# Reshaping a minibinder against PYRAB11210

The target was PYRAB11210, a UPF0127 family protein from the archaeon Pyrococcus abyssi. Its binding site was a largely hydrophobic surface formed by a helix and neighboring loops, bordered by strands and a few charged side chains.

Target sequence: MGVIINESKSVKWEGKVEIADNFIKRAFGFMLRNPGHALIFILPFETRFNATIHGFFMLKSIDVIFLDSEKTVVDVTTLRPWRIYVPKKAAKYVIEGPVGLRKVLKVEVGDKVEWIT

Starting binder, 93 residues: QDVFDLTEDELIDKLFELFEKSLKMLEKELEKARKGKPNREKIVNIFNAAFFFNVVGEKIANESKDKEISKKFEEHKKRYLKLKKEYEEFMKQ

A model of the two together, with the target as the first chain:
């Protein structure tokens, strides 16, 4: 059980938080899974290419928050199954979770986000 | 059941299963297109998945010490390359 905190707005989301910190976990993501929890990608390089996300074999849409290396939000989207999304800016961290996550966290570009697993 | 309860080998097996599934889906949609029922958006989306799995599979095979993983990847890659050629012909139309 964990928490995601939007420090800029003093709001939080509570639930299971998983870390995808290796290549195989990042490649698999939410494929064939019910996105009832948050999945945080730690990317090896801060680029738009490495932060590009896909919905292949996803069961449901997800909310996605892109963070730079200082954990500042650089982009936010909702990804539908079978779609690809390239973030507007390079990211070091990507937070994926159930639709509604971005609303609970009130995230906007420029916000600072932290998490506890 | 969460994917991260699976071992690395089990996750790799699942990724190859999805690679194979994406290739079967692409073949089916290309066949429908040849029979006059093309769905271009779906074909592009499925091809993008097959392309993704080929990239992921190649990296797994290159870094693996298990010759069976490399052999499995090469089998899927052969089918992928055949279907990629058919996909490219479809996209010219």
């Amino acid at each position: 059980m964990g928490v995601i905190i939007n420090e800029s707005k003093s709001v939080k989301w509570e639930g299971k938080v998983e870390i995808a910190d290796n290549f195989i976990k990042r490649a698999f993501g939410f494929m064939l899974r019910n996105p009832g929890h948050a999945l945080i990608f730690i990317l090896p390089f801060e680029t738009r290419f490495n932060a590009t996300i896909h919905g292949f074999f996803m069961l449901k849409s997800i909310d996605v928050i892109f963070l730079d290396s200082e954990k500042t939000v650089v982009d936010v989207t909702t990804l539908r199954p079978w779609r690809i999304y390239v973030p507007k800016k390079a990211a070091k961290y990507v937070i994926e979770g159930p639709v509604g996550l971005r609303k609970v966290l009130k995230v906007e570009v420029g916000d600072k986000v932290e998490w506890i697993t | 059941q969460d994917v991260f309860d699976l071992t690395e080998d089990e996750l790799i097996d699942k990724l190859f299963e999805l690679f194979e599934k994406s290739l079967k889906m692409l073949e089916k949609e290309l066949e429908k297109a040849r029979k006059g029922k093309p769905n271009r958006e779906k074909i592009v989306n499925i091809f993008n998945a097959a392309f993704f799995f080929n990239v992921v599979g190649e990296k797994i095979a290159n870094e693996s010490k298990d010759k069976e993983i490399s052999k499995k990847f090469e089998e899927h890659k052969k089918r992928y390359l055949k279907l990629k050629k058919e996909y490219e012909e479809f996209m010219k139309q």

The binder's N-terminal loop lay across target E18, K25, F28, R33 and L39. Its first helix ran from target I24 and F28 toward F57 and W82, and its second returned past target F56 to A27 and F23.

All structures were computed, and every gain, loss or tie in binding was a prediction rather than a measurement. Each mutant was built on the best design so far, the incumbent, and compared with it.

## The second helix and the aromatic edges

The I46R mutant was classed as reducing predicted affinity. Binder I46, in the second helix, had only grazed target W82, whereas arginine lay against it. Elsewhere, binder I60 reached target F23, but binder S22 lost target F57. Arginine's long chain can suit a tryptophan ring, yet the added contact apparently did not make up for what was disturbed. The starting design remained the incumbent.

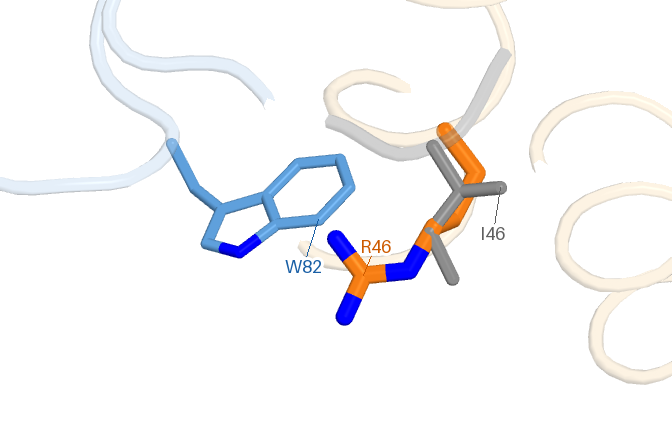
I46R beside target W82, with the old side chain in gray, the new one in orange and the target residue in blue. Each close-up shows one of several predicted models, with close polar atoms joined by dashes; the text follows the consensus of the predictions, so the two can differ.

After I46R/K59R, the binder was predicted to hold the target slightly more loosely than the incumbent did. Binder R46 again met target W82, and R59, farther along the same helix, rested on target F23 as the lysine had. Binder L15 also picked up target I24. The exchange at 59 preserved both the charge and the aliphatic stem, so it offered little new chemistry. Neither mutation was kept.

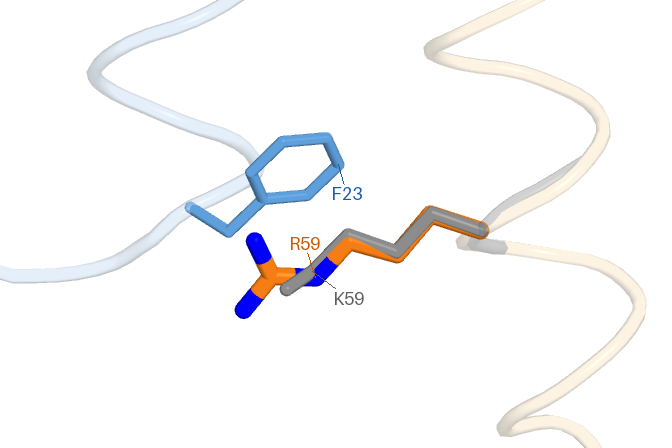
K59R beside target F23.

## The N-terminal loop

The V3P variant was predicted to engage the target more strongly than the incumbent. Proline touched the same target residues as valine, F28 and R33, while neighboring binder F4 gained target F28 and binder D2 lost its salt bridge to target K16. Because proline restricts the backbone, the benefit may have come from holding the loop in a shape suited to binding. V3P was carried forward.

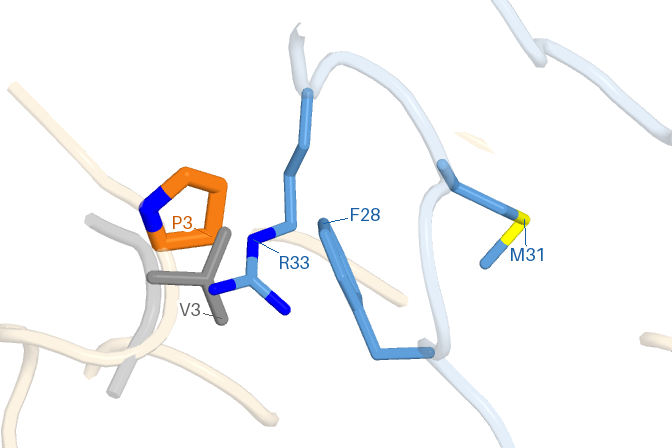
V3P with target F28, M31 and R33.

For F4W/K59R, the computed call was no difference. Binder F4 had contacted target E18, K25, F28 and R33. Tryptophan gave up F28, added I19, A20 and L39, and hydrogen-bonded to the backbone of target G29. Binder R59 stayed on target F23 and binder K14 reached target L32, but binder E8 and I12 both lost target I24. Gains in the loop may have been offset along the first helix, and the pair was dropped.

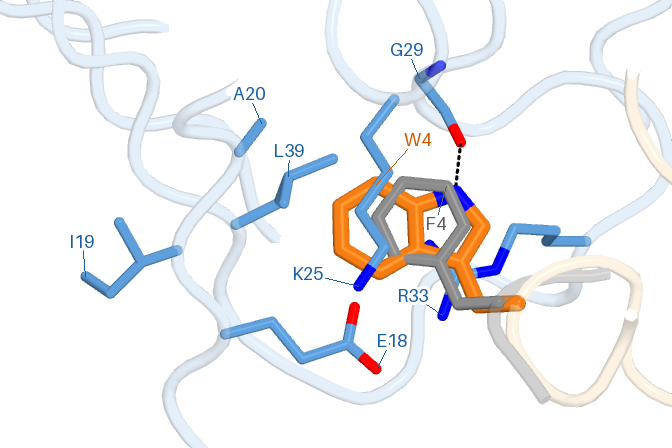
F4W among target E18, I19, A20, K25, G29, R33 and L39.

## The first helix against I24 and F28 of the target

The K14L/I46R/K78A mutant was classed as neutral for predicted affinity. Leucine at binder position 14 kept the lysine's contact with target F28 and added L32, a sensible match for two nonpolar partners. Binder R46 leaned on target W82, while position 78, in the third helix, had no lasting target contact as either residue. Binder F4 lost target E18. A helpful leucine could have masked a costly arginine, but the combination could not establish that. The incumbent stood.

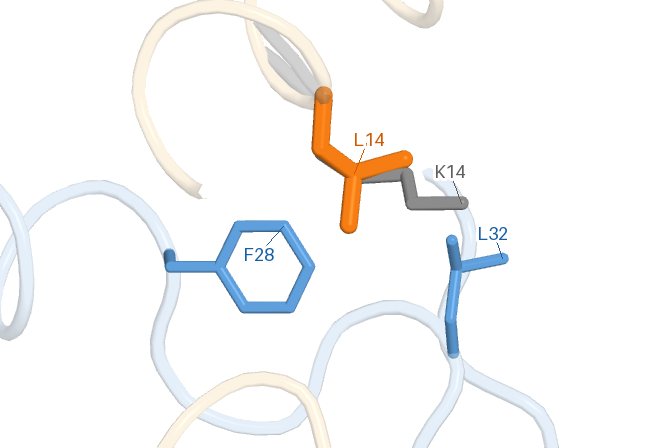
K14L beside target F28 and L32.

After L11D/I12K, the modelled grip on the target was far looser than the incumbent's. Binder L11 had covered target I24 and F28, but aspartate retained only I24. Binder I12 had also rested on I24, which lysine scarcely reached. The loop's contacts shifted as well: binder P3 lost target F28 while L6 gained it, and binder D2 traded its salt bridge with target R33 for one with K16. Placing two charges against a hydrophobic patch probably carried a heavy desolvation cost, though neither could be blamed alone. Both were discarded.

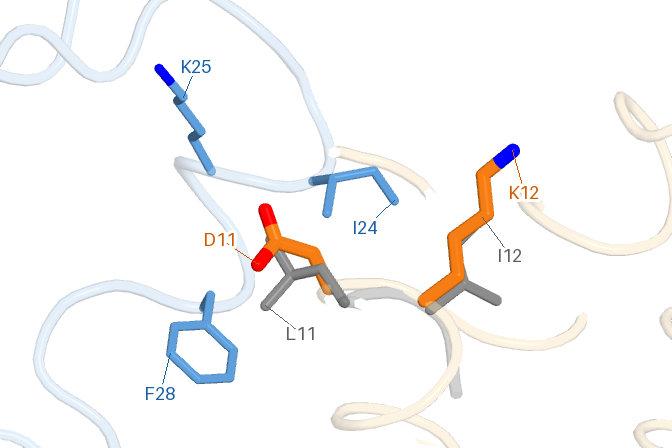
L11D/I12K with target I24, K25 and F28.

The L15V variant engaged the target about as strongly as the incumbent in the prediction. Valine preserved the leucine's contact with target F28, suggesting that a smaller hydrophobic side chain sufficed here. Binder D2 no longer sat near the like-charged target E18, but this brought no evident advantage, and leucine stayed.

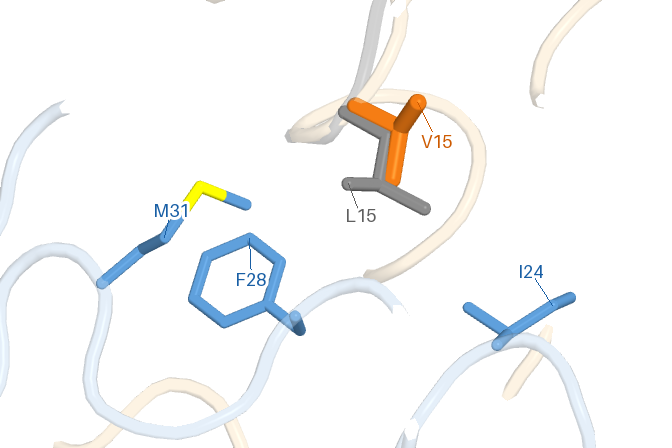
L15V with target I24, F28 and M31.

## The binding face of the second helix

For N45G/K59R, the call on predicted binding was worse. Asparagine and glycine at binder position 45 both merely brushed target F56 and W82, and binder R59 kept target F23. The losses appeared in the loop, where binder F4 let go of target E18, F28 and R33, although binder D2 regained its bridge to target K16. Contacts at the mutated positions did not explain the result; glycine may have made this part of the helix less stable. The pair was not retained.

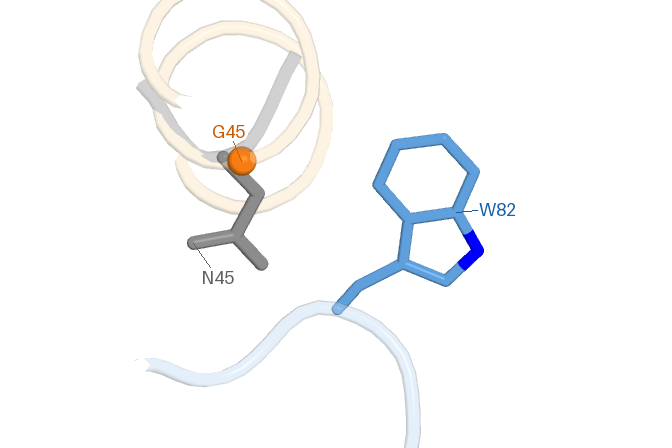
N45G near target W82.

The K59I mutant was computed to be affinity-neutral. Isoleucine sat against target F23 as lysine had, while binder K14 gained target L32 and binder N45 settled against target W82. A positive charge at 59 thus seemed dispensable, perhaps because the ring needed only some aliphatic surface. The incumbent kept its lysine.

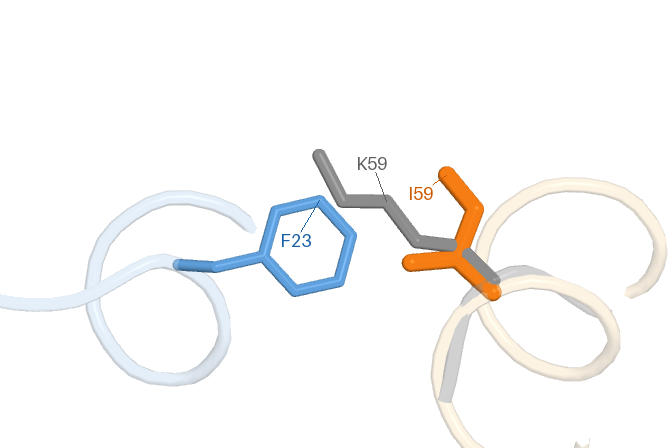
K59I beside target F23.

After A49L, the binder was expected to hold the target far more loosely than the incumbent did. Binder A49 had fitted against target F56 and W82, and leucine reached F57 as well. However, binder N48 and F52 both lost target F56, and binder S22 lost target F57. The larger side chain probably acted as a wedge, propping its neighbors away from the aromatic cluster. It was rejected.

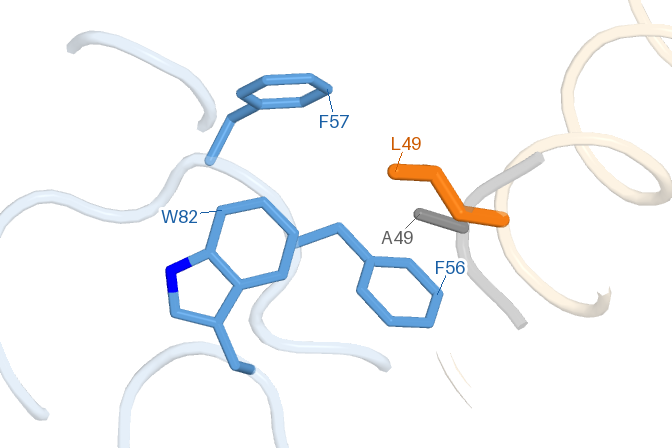
A49L among target F56, F57 and W82.

## Across both interface helices

The K14L/A49G variant engaged the target more strongly than the incumbent in the model. Binder L14 again added target L32 to its contact with F28, whereas G49 only skimmed target F56 and W82, which alanine had touched firmly. Better nonpolar coverage at 14, more room at 49, or both could have been responsible, since neither mutation was tested alone. Both joined V3P in the incumbent.

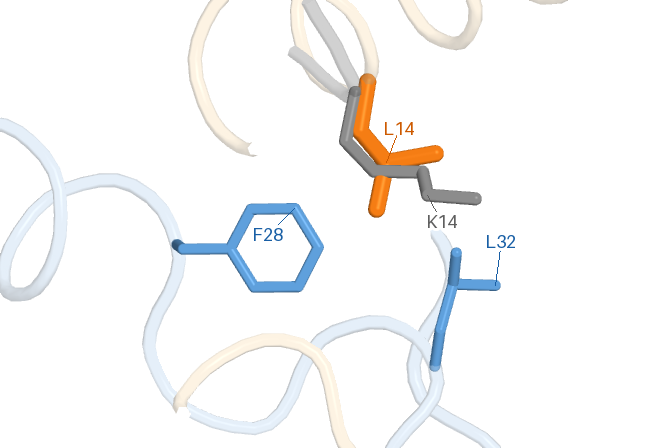
K14L with target F28 and L32.

For L11Q/N45A/I46R, the computed call was slightly better. Binder Q11 kept both of leucine's partners, target I24 and F28, plausibly because glutamine is uncharged and longer than the aspartate tried earlier. Binder A45 remained marginal to target F56 and W82 and lost a faint contact with R83, while binder R46 lay against target W82. Binder D2 drew against target R33, but binder L18 lost target F28 and binder N48 lost target I84. Alanine's preference for helices may have helped, although the small gain could not be assigned to any one mutation. All three were carried forward.

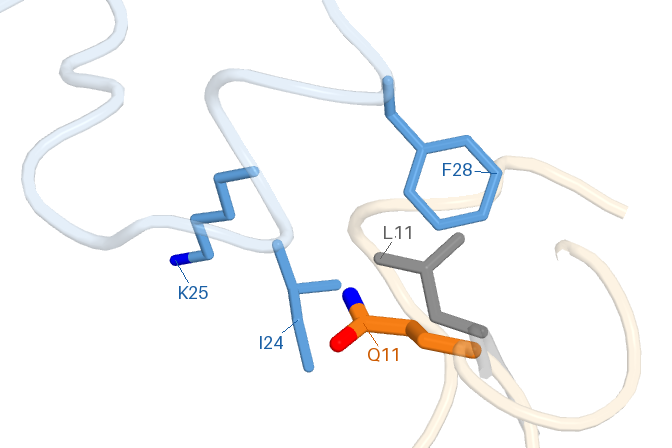
L11Q with target I24, K25 and F28.

The F47Y/K59R mutant fell in the neutral class for predicted affinity. Binder position 47 made no persistent target contact with either ring, so the added hydroxyl had no evident partner across the interface. Binder R59 once more matched lysine on target F23, and binder N48 recovered target I84. The incumbent was unchanged.

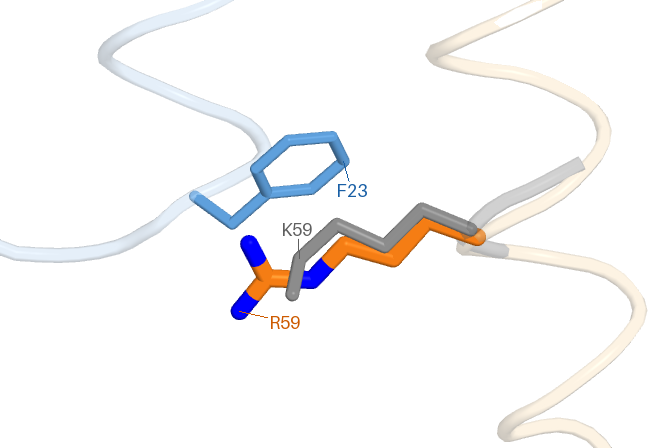
K59R next to target F23.

## The first helix and the loop before it

After E20D, the binder was predicted to hold on about as tightly as the incumbent. Neither acid at this first-helix position engaged the target consistently, and no other contacts changed, as might be expected from shortening a side chain outside the interface. Glutamate stayed.

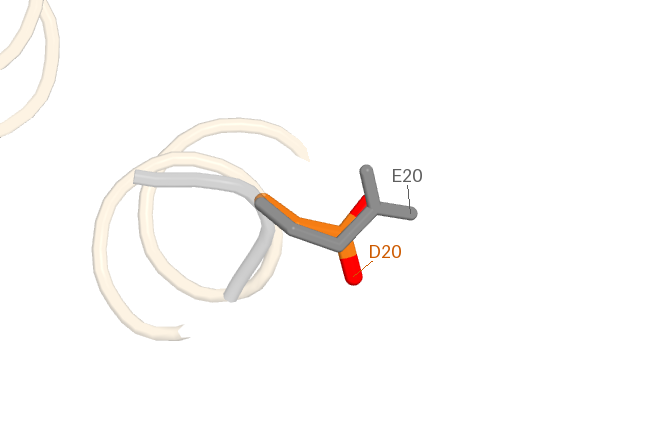
E20D, with no target residue close enough to be drawn.

The F4W variant was modelled as engaging the target about as strongly as the incumbent. Binder F4 now contacted target E18, A20, K25, R33 and L39. Tryptophan kept all of these, adding target I19 and the hydrogen bond to the G29 backbone. Binder P3 also reached target L32, and binder E41 met target R83. The new hydrogen bond may simply have replaced one made with water, leaving little net gain. Phenylalanine was retained.

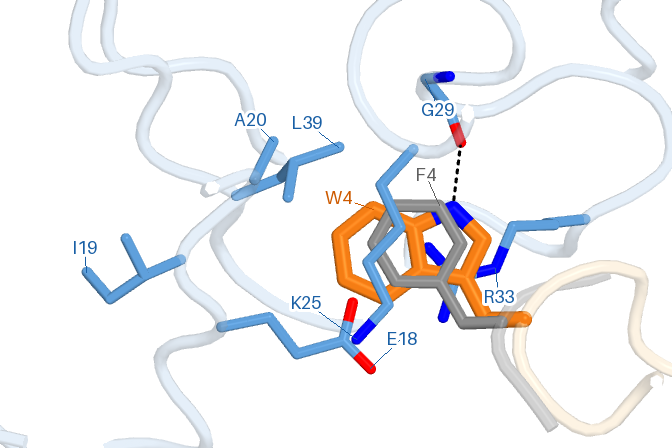
F4W surrounded by target E18, I19, A20, K25, G29, R33 and L39.

## The interface as a whole

The best design carried V3P/L11Q/K14L/N45A/I46R/A49G. It was predicted to bind far better than the starting design, and its interface was modelled with confidence.

Final sequence: QDPFDLTEDEQIDLLFELFEKSLKMLEKELEKARKGKPNREKIVARFNGAFFFNVVGEKIANESKDKEISKKFEEHKKRYLKLKKEYEEFMKQ

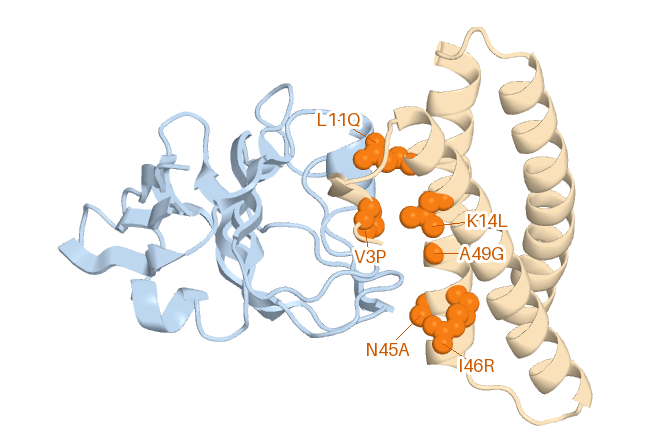
The final complex, with the target in pale blue, the binder in pale orange and side chains that differ from the start as orange spheres.

The predictions favored a binder that covered the target's exposed hydrophobic residues without crowding them. In the loop, that meant proline at 3 against target F28 and R33, and an aromatic ring at 4, where tryptophan did no better than phenylalanine. Binder D2 supplied a salt bridge to target R33. Over target I24, F28 and L32, the favored side chains were uncharged: leucine or glutamine at binder position 11, isoleucine at 12, leucine or valine at 15, and leucine at 14, whose gain came together with glycine at 49.

Binder L18, M25, F52, F53 and V56 formed a hydrophobic face over target F23, A27, M31, L32, F56, F57 and W82, though these positions were never varied. Beside the target's aromatic cluster, the predictions favored a very small residue at binder position 49. Alanine at 45 and arginine at 46 were favored only in combination with Q11, while lysine, arginine and isoleucine all appeared to serve at 59. The predictions argued most strongly against bulk at 49 and paired charges at 11 and 12, and more tentatively against glycine at 45. Extra contacts at one position were no guarantee of tighter predicted binding, especially when neighboring residues lost theirs.